The target is 2-amino-4-hydroxy-6-hydroxymethyldihydropteridine pyrophosphokinase from an unclassified member of the Bacteroidota.

Target sequence: MAEVYLLLGSNMGDRQRFLKEAARLLQEQAGRILERSSIYETEPWGFTSKDIFLNQVLLAETSLNPYELLKVIKAIETKLGRIGKNQRYIPRCIDIDILFYNDEVYFSDDLVIPHPRLHDRMFTLVPLNEIAPDYLHPILKKTIRELVNLCTDKLMVKKYLKNTATK

Starting minibinder sequence: MSERDFAAYEFSKRMYRRRPAEFFRRMHEELRAGLEAGEPEAAQELLTFAYDVVEEIREEARRGR

Modelled complex:
């Protein structure tokens, strides 16, 4: 079994529903979800965007190798973009990226692990830091917490608060 | 970017276009060597560099038919 970190993103339609459905299909087809970050929203910087991304990081346990996992991911993206498969409504409703596959490194035409930009993107690092602050980046040899402190991405990322349990 | 960096980038783009399997084999060998040498920032820069080359060529293909 391999431990994998996945980044989910949605910027169109019912964004929270797409994140929930993607996680459900991942658990059915790729493996058991061990942890989920909160859902985060990127705050606009400089000008407004109408379709702002929601992001969430999942930790999953899978028996799939990285290429098999990628195939399942692409099938899920296609299934959830079935409305967008008509390409008249919602062409791409969900993105699923592999951030890490164990501590392994892959580089091919179709597959790059660790994700080559994760260390430069606060919308990735913030949810990842919530559930894996001490995880060691297999190339950079820095923890996720350290990468957050080093990141120069100026975009602010905040928890998407709909029904928080805090009082 | 230096003239050497630009020339290396343009050479890498030509290699990917002509011989993509050779491109990945060479980049994978260099990435492995950097990791074994204990050069983490250089290894990451190589990975990102190679990723950028591939993505630029794919973007060109989408536009420049």
């Amino acid at each position: 079994m391999a431990e994998v970190y996945l980044l989910l993103g949605s910027n169109m339609g019912d964004r929270q529903r797409f994140l929930k459905e993607a996680a459900r299909l991942l658990q059915e087809q790729a493996g058991r979800i061990l942890e989920r970050s909160s859902i985060y929203e990127t705050e606009p910087w400089g000008f407004t965007s109408k379709d702002i991304f929601l992001n969430q990081v999942l930790l999953a346990e899978t028996s799939l190798n990285p290429y098999e996992l990628l195939k399942v991911i692409k099938a899920i993206e296609t299934k959830l973009g079935r409305i967008g498969k008509n390409q008249r409504y919602i062409p791409r409703c969900i993105d699923i990226d592999i951030l890490f596959y164990n501590d392994e490194v892959y580089f091919s035409d179709d597959l790059v692990i660790p994700h080559p930009r994760l260390h430069d993107r606060m919308f990735t690092l913030v949810p990842l830091n919530e559930i894996a602050p001490d995880y060691l980046h297999p190339i950079l040899k820095k923890t996720i917490r350290e990468l957050v402190n080093l990141c120069t991405d100026k975009l602010m990322v905040k928890k998407y608060l709909k029904n928080t349990a805090t009082k | 970017m230096s003239e050497r960096d630009f020339a290396a980038y343009e050479f890498s783009k030509r290699m990917y276009r002509r011989r993509p399997a050779e491109f990945f084999r060479r980049m994978h060998e260099e990435l492995r060597a950097g990791l074994e040498a204990g050069e983490p920032e250089a290894a990451q820069e190589l990975l990102t560099f190679a990723y950028d080359v591939v993505e630029e060529i794919r973007e060109e293909a989408r536009r420049g038919r």

However plausible they seem, all structures and binding effects described here are computed predictions, not measurements.

## Round 1: positions 24, 35 and 51

The binder takes three swaps: Phe24 to Met and Leu35 to Arg in helix 2, and Tyr51 to Pro in helix 3. On the target, Phe24 rests against Phe107, Ser108 and Asp109, Leu35 against Ile139, and Tyr51 against Val112 and Pro116.

The variant is disfavored by the calculation and cannot be placed reliably on the target. Proline may distort helix 3, but the other swaps also alter nonpolar contacts and could share the blame. The starting design stays.

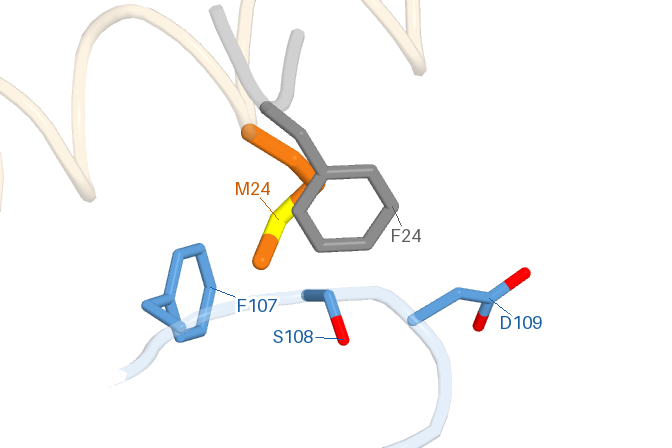
Phe24 to Met, overlaid on the earlier design's pose near target Phe107, Ser108 and Asp109, with the old side chain gray, the new one orange and target residues blue. Each close-up shows one of several predicted models, with close polar atoms joined by dashes; some don't hold up in repeat predictions, and the text doesn't count them.

## Round 2: position 28

Binder His28, which only grazes target Phe107 from helix 2, changes to Ser.

Computed binding is essentially unchanged, and the swap is not kept. Serine also brushes Phe107, and binder Leu31 now leans on that ring. The histidine apparently contributes little in this background.

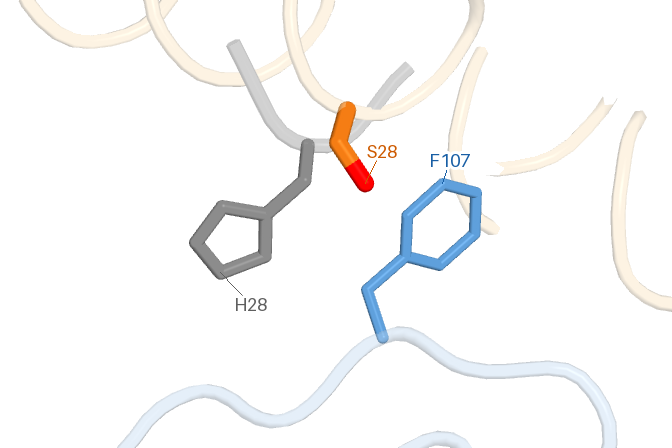
His28 to Ser beside target Phe107.

## Round 3: positions 16, 24 and 27

The binder swaps are Tyr16 to Lys, Phe24 to Ile and Met27 to Ser. Tyr16, in helix 1, hydrogen-bonds to target Asp109. Phe24 covers the target from Phe107 to Asp109, and Met27 also touches Phe107.

This combination is inferior by the score and is dropped. Its binding mode is too uncertain to assign contacts. Smaller side chains at 24 and 27 may leave target Phe107 poorly covered, though neither is tested apart from the lysine.

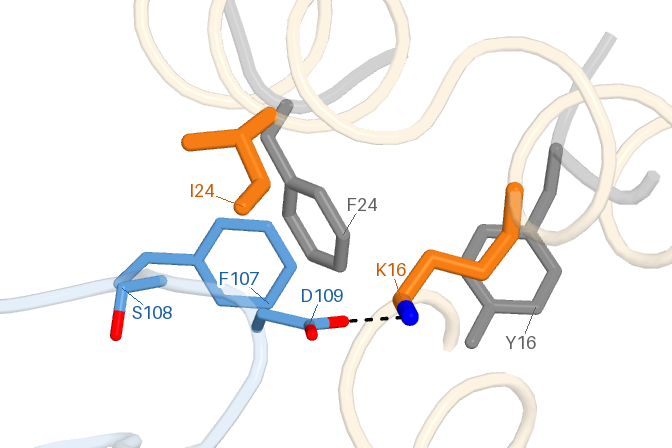
Phe24 to Ile and Tyr16 to Lys, with target Phe107, Ser108 and Asp109.

## Round 4: positions 21, 47 and 55

This round makes the binder swaps Ala21 to Gly, Leu47 to Phe and Glu55 to Lys. Only Leu47, in helix 3, has lasting target contacts, with Phe107, Val112 and Pro116.

Computed binding goes up sharply, and the variant becomes the best design so far. Phe47 keeps the leucine's partners and also reaches target Val105, Ile113, Pro114 and Ile139. Binder Tyr51 gains contact with target Phe107 and binder Pro40 with target Lys141, while binder Arg58 loses its hydrogen bond to the backbone of target Asp109. Gly21 and Lys55 stay off the interface. The likeliest explanation is that the larger ring fills a hydrophobic hollow more completely, although that swap is not isolated.

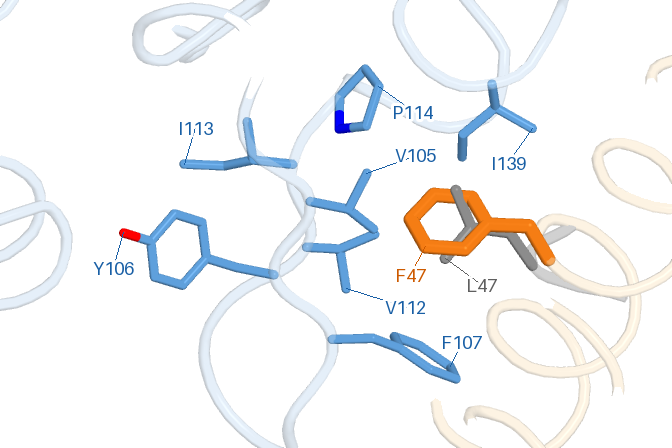
Leu47 to Phe among target Val105, Tyr106, Phe107, Val112, Ile113, Pro114 and Ile139.

## Round 5: position 40

The single swap is binder Pro40 to Tyr, at the start of helix 3. The proline lies against Leu140 and Lys141 in a target loop.

The calculation favors the tyrosine, which is carried forward. It touches the same residues, so no new partner explains the gain. Its broad ring may cover the leucine and the aliphatic part of the lysine better.

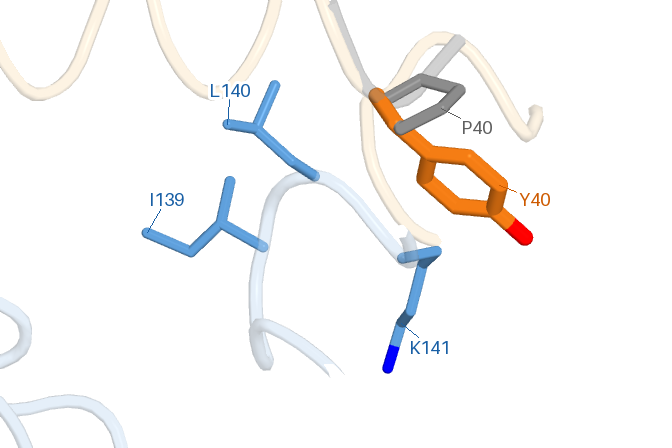
Pro40 to Tyr near target Ile139, Leu140 and Lys141.

## Round 6: position 44

Binder Gln44 changes to Leu. From helix 3, the glutamine hydrogen-bonds to the backbone of target Pro116 and fits against target His119, Ile139 and Leu140.

Computed binding goes down steeply, and no dependable complex emerges. Leucine has no polar group and branches closer to the backbone, so it may suit this partly polar site in neither chemistry nor shape. Gln44 stays.

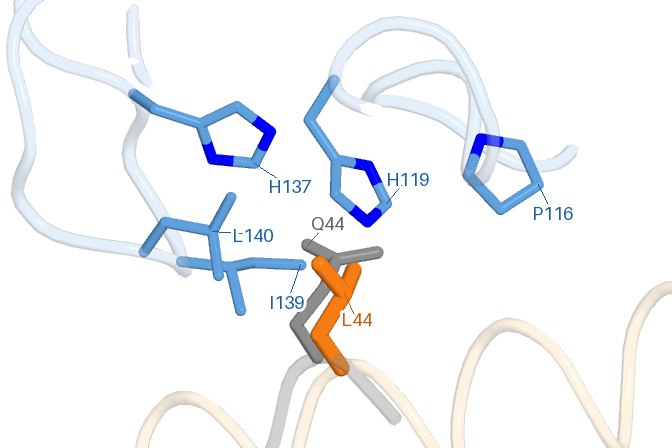
Gln44 to Leu, with target Pro116, His119, His137, Ile139 and Leu140.

## Round 7: positions 16, 24 and 43

The binder receives Tyr16 to Phe, Phe24 to Trp and Ala43 to Val. Tyr16 hydrogen-bonds to target Asp109, Phe24 lies along target Phe107, Ser108 and Asp109, and Ala43, in helix 3, just reaches target Ile139.

The result is far inferior by the score and is set aside. Phe16 still touches Asp109 but cannot form the hydrogen bond. Trp24 keeps the old contacts and makes its own hydrogen bond to Asp109, and Val43 settles against Ile139. Binder Leu31 meets target Phe107, and binder Arg58 regains its backbone bond. These contacts do not explain so large a loss, though the missing hydroxyl or crowding by the larger residues could contribute.

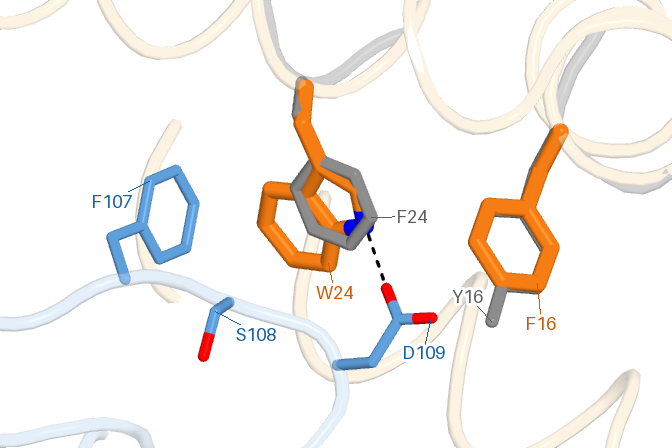
Phe24 to Trp and Tyr16 to Phe beside target Phe107, Ser108 and Asp109.

## Round 8: positions 7, 52 and 57

The swaps are binder Ala7 to Leu in helix 1, with Asp52 to Glu and Ile57 to Val in helix 3. Asp52 forms a salt bridge with target Arg117, while the other two have no persistent target partner.

The variant is superior by the score and becomes the best design so far. Glu52 preserves the salt bridge, and Leu7 and Val57 remain off the interface. Binder Arg58 recovers its hydrogen bond to the backbone of target Asp109, while binder Thr48 stops touching target Arg117. The longer acid may reach the arginine more comfortably, but effects within the binder are also possible.

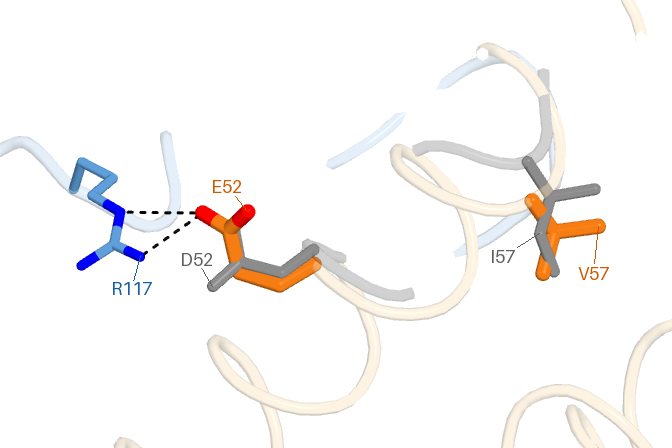
Asp52 to Glu and Ile57 to Val, with target Arg117.

## Round 9: positions 23, 43 and 47

Here the binder carries Phe23 to Leu, Ala43 to Phe and Phe47 to Leu. Phe23, in helix 2, skims target Phe107, and Ala43 skims target Ile139. Phe47 occupies the hollow lined by target Val105, Phe107, Val112, Ile113, Pro114, Pro116 and Ile139.

Strongly disfavored by the calculation, the variant has no well-defined placement and is discarded. Leucine probably underfills the hollow, and a ring at 43 may be too bulky, but their effects cannot be separated from each other or from the swap at 23.

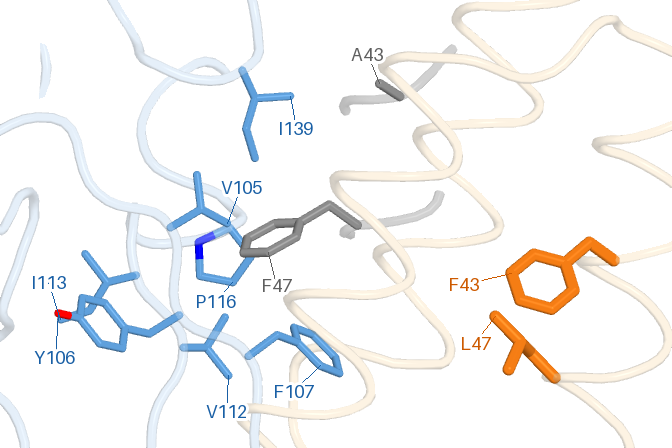
Phe47 to Leu and Ala43 to Phe, overlaid on the earlier design's pose near target Val105, Phe107, Val112, Ile113, Pro116 and Ile139.

## Round 10: positions 23, 43 and 50

Binder Phe23 to Leu is combined with Ala43 to Asp and Ala50 to Pro. Phe23 and Ala43 make only glancing contact with target Phe107 and Ile139, respectively, while Ala50 sits against Phe107.

Computed binding goes down by a wide margin, leaving the docking uncertain, and none of the swaps is kept. A proline in the middle of helix 3 and a charge beside the nonpolar Ile139 are both plausible liabilities.

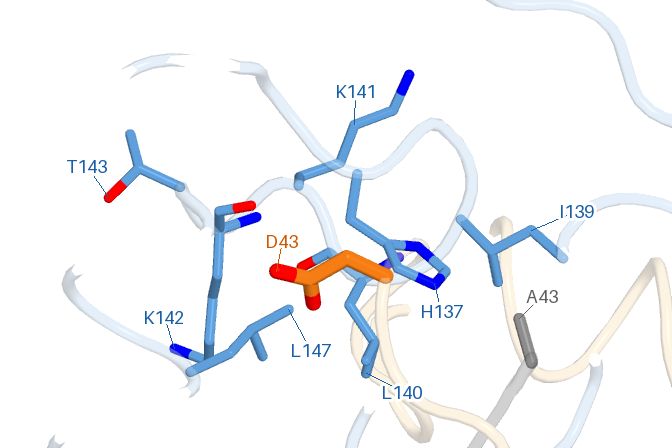
Ala43 to Asp, overlaid on the earlier design's pose near target His137, Ile139, Leu140, Lys141 and Lys142.

## Round 11: positions 3 and 49

This round introduces binder Glu3 to Leu in helix 1 and Phe49 to Thr in helix 3. Neither original residue touches the target consistently.

The pair is favored by the calculation and joins the best design so far. The new residues do not engage the target either, so contacts leave the gain unexplained. It may arise from the binder's own packing.

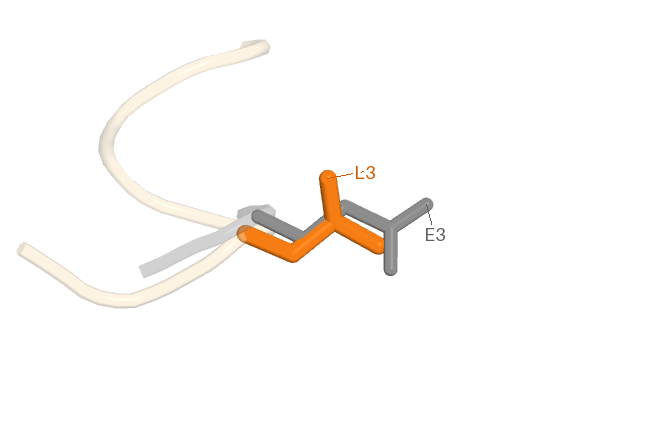
Glu3 to Leu, with no target residue close enough to be drawn.

## Round 12: position 51

Binder Tyr51, whose ring lies over target Phe107, Val112 and Pro116, changes to Arg.

By the score, arginine is greatly inferior, and the model finds no convincing way to seat the binder. This nonpolar patch probably needs the cover of a flat ring, which neither arginine nor the proline of round 1 supplies. Nearby target Arg117 might also repel the added charge. Tyr51 is retained.

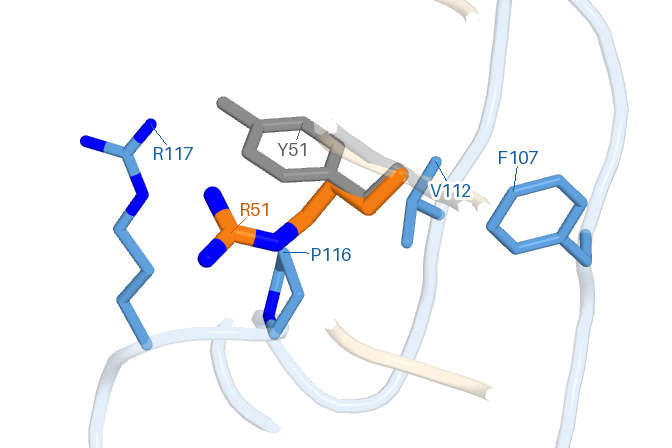
Tyr51 to Arg, overlaid on the earlier design's pose near target Phe107, Val112, Pro116 and Arg117.

## Round 13: positions 31, 34 and 44

The binder swaps are Leu31 to Ile and Gly34 to Leu in helix 2, together with Gln44 to Leu. Leu31 lightly touches target Val105 and Ile139, and Gly34 has no regular partner. Gln44 contacts target His119, Ile139 and Leu140, though it no longer shows its backbone hydrogen bond.

Computed binding goes down substantially, so the variant is dropped. Leu44 keeps the glutamine's neighbors, but Ile31 and Leu34 make no lasting target contact. Binder Phe47 loses target Ile113, binder Val54 loses target Phe107, and binder Thr48 loses its hydrogen bond to the backbone of target Pro116. These losses along helix 3 suggest that it seats less well, possibly because of Leu44, given round 6.

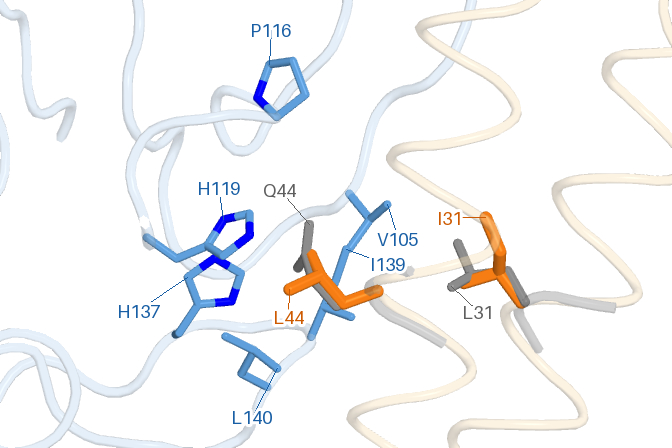
Gln44 to Leu and Leu31 to Ile, with target Val105, Pro116, His119, His137, Ile139 and Leu140.

## Round 14: positions 28 and 44

Binder His28 to Ser is paired with Gln44 to Leu. His28 now rests on target Phe107 and hydrogen-bonds to its backbone, while Gln44 sits against target His119, Ile139 and Leu140.

The calculation heavily disfavors the pair, and both original residues stay. Ser28 only grazes Phe107, and Leu44 retains the glutamine's contacts. Binder Tyr51 and Val54 lose target Phe107, and binder Phe47 loses target Val105. Leucine at 44 is again suspect, but the histidine has more to lose than in round 2, so its removal may also matter.

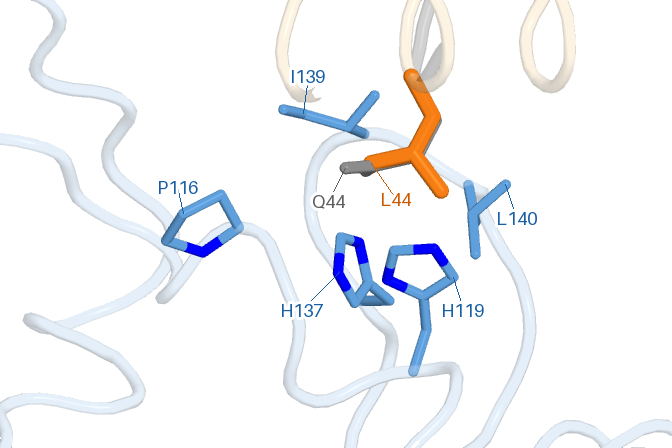
Gln44 to Leu among target Pro116, His119, His137, Ile139 and Leu140.

## Round 15: positions 24, 35 and 44

The binder takes Phe24 to Leu, Leu35 to Tyr and Gln44 to Met. On the target, Phe24 spans Phe107 to Asp109, Leu35 touches Ile139, and Gln44 meets His119, Ile139 and Leu140.

Computed binding goes down, and the swaps are not adopted. Leu24 reaches only Phe107. Tyr35 leaves Ile139 to lie against and hydrogen-bond with target Lys141, while Met44 adds target Pro116 and His137 to the old contacts. Binder Arg58 loses both its salt bridge and its backbone hydrogen bond to target Asp109. The looser hold around Asp109 may outweigh the new contacts, and methionine, like leucine, lacks the glutamine's amide.

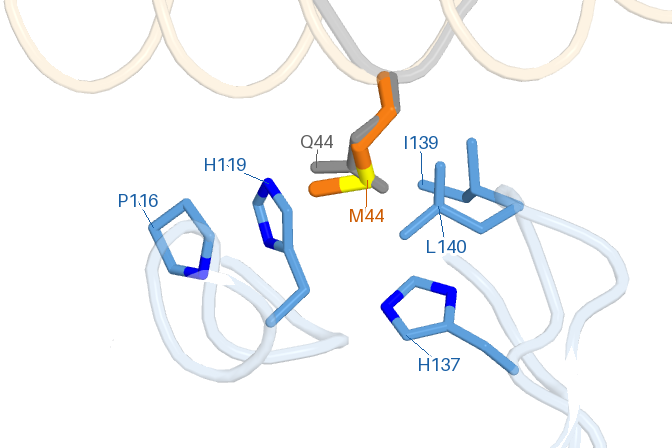
Gln44 to Met, with target Pro116, His119, His137, Ile139 and Leu140.

## Round 16: positions 24 and 47

The swaps are binder Phe24 to Leu and Phe47 to Leu. The first ring covers target Phe107, Ser108 and Asp109, and the second fills the hollow between target Phe107, Pro116 and Ile139.

The variant is markedly inferior by the score, with no trustworthy bound arrangement, and is set aside. Shrinking both rings probably removes too much packing around Phe107. This agrees with rounds 4 and 15 without isolating either swap.

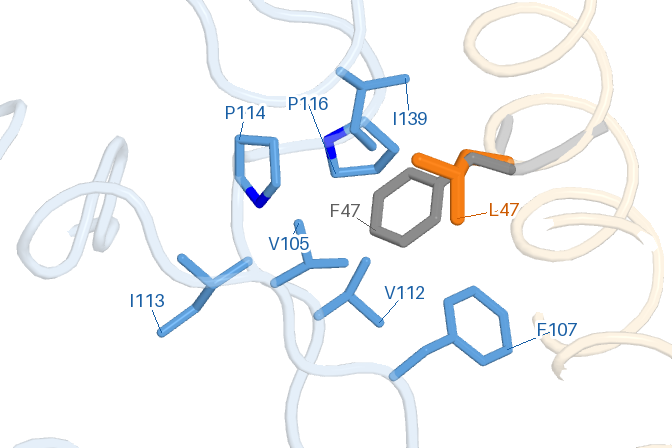
Phe47 to Leu, overlaid on the earlier design's pose near target Val105, Phe107, Val112, Ile113, Pro114, Pro116 and Ile139.

## Round 17: position 58

Binder Arg58, late in helix 3, changes to Lys. The arginine forms salt bridges with target Asp109 and Asp110, lies against Asp109 and hydrogen-bonds to its backbone.

The calculation has no real preference, so arginine stays. Lysine keeps the salt bridges and the hydrogen bond, although it rests less closely on Asp109 and binder Val54 loses target Phe107. Either long, positive side chain appears to suit this acidic loop.

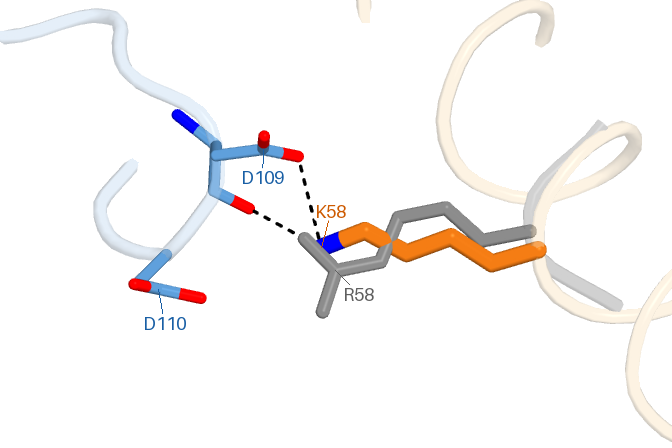
Arg58 to Lys beside target Asp109 and Asp110.

## The final design

The best design overall comes from round 11 and combines the swaps of rounds 4, 5, 8 and 11. It is far superior to the start by the score, and its interface is predicted with confidence.

Final sequence: MSLRDFLAYEFSKRMYRRRPGEFFRRMHEELRAGLEAGEYEAAQELFTTAYEVVKEVREEARRGR

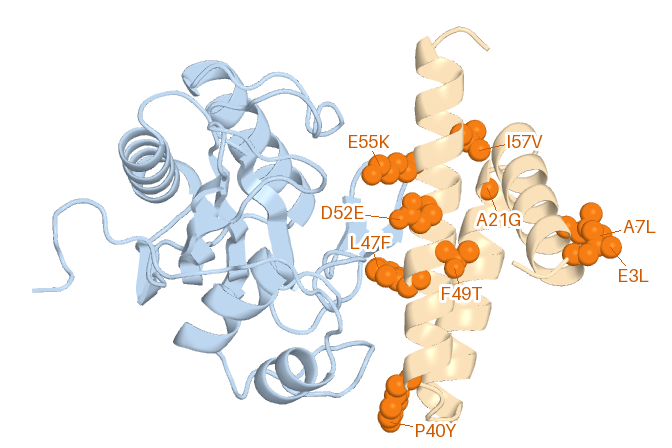
The whole final complex, with the target pale blue, the binder pale orange and side chains that differ from the start as orange spheres.

## What the target wants from a binder

The predictions favor an aromatic core on helix 3, with binder Phe47 filling the hydrophobic hollow and Tyr51 covering target Phe107, Val112 and Pro116. Binder Phe24, Met27, His28, Ala50 and Val54 also surround Phe107. Every replacement of Phe24 is in a disfavored variant, though always with other swaps.

At the target loop bearing Ile139, Leu140 and Lys141, the calculation prefers tyrosine to proline at binder position 40 and glutamine to leucine at 44, with binder Leu35 resting on Ile139. Around the core, the favored designs offer matching polar groups: an acid at binder position 52 for target Arg117, arginine or lysine at 58 for target Asp109 and Asp110, and hydrogen bonds from binder Tyr16 to Asp109 and from binder Thr48 to the backbone of target Pro116.

The clearest swaps to avoid, each predicted to be very costly on its own, are Gln44 to Leu and Tyr51 to Arg. Evidence from combined swaps also argues against shrinking Phe24 or Phe47, placing proline inside helix 3, and adding bulk or charge at Ala43.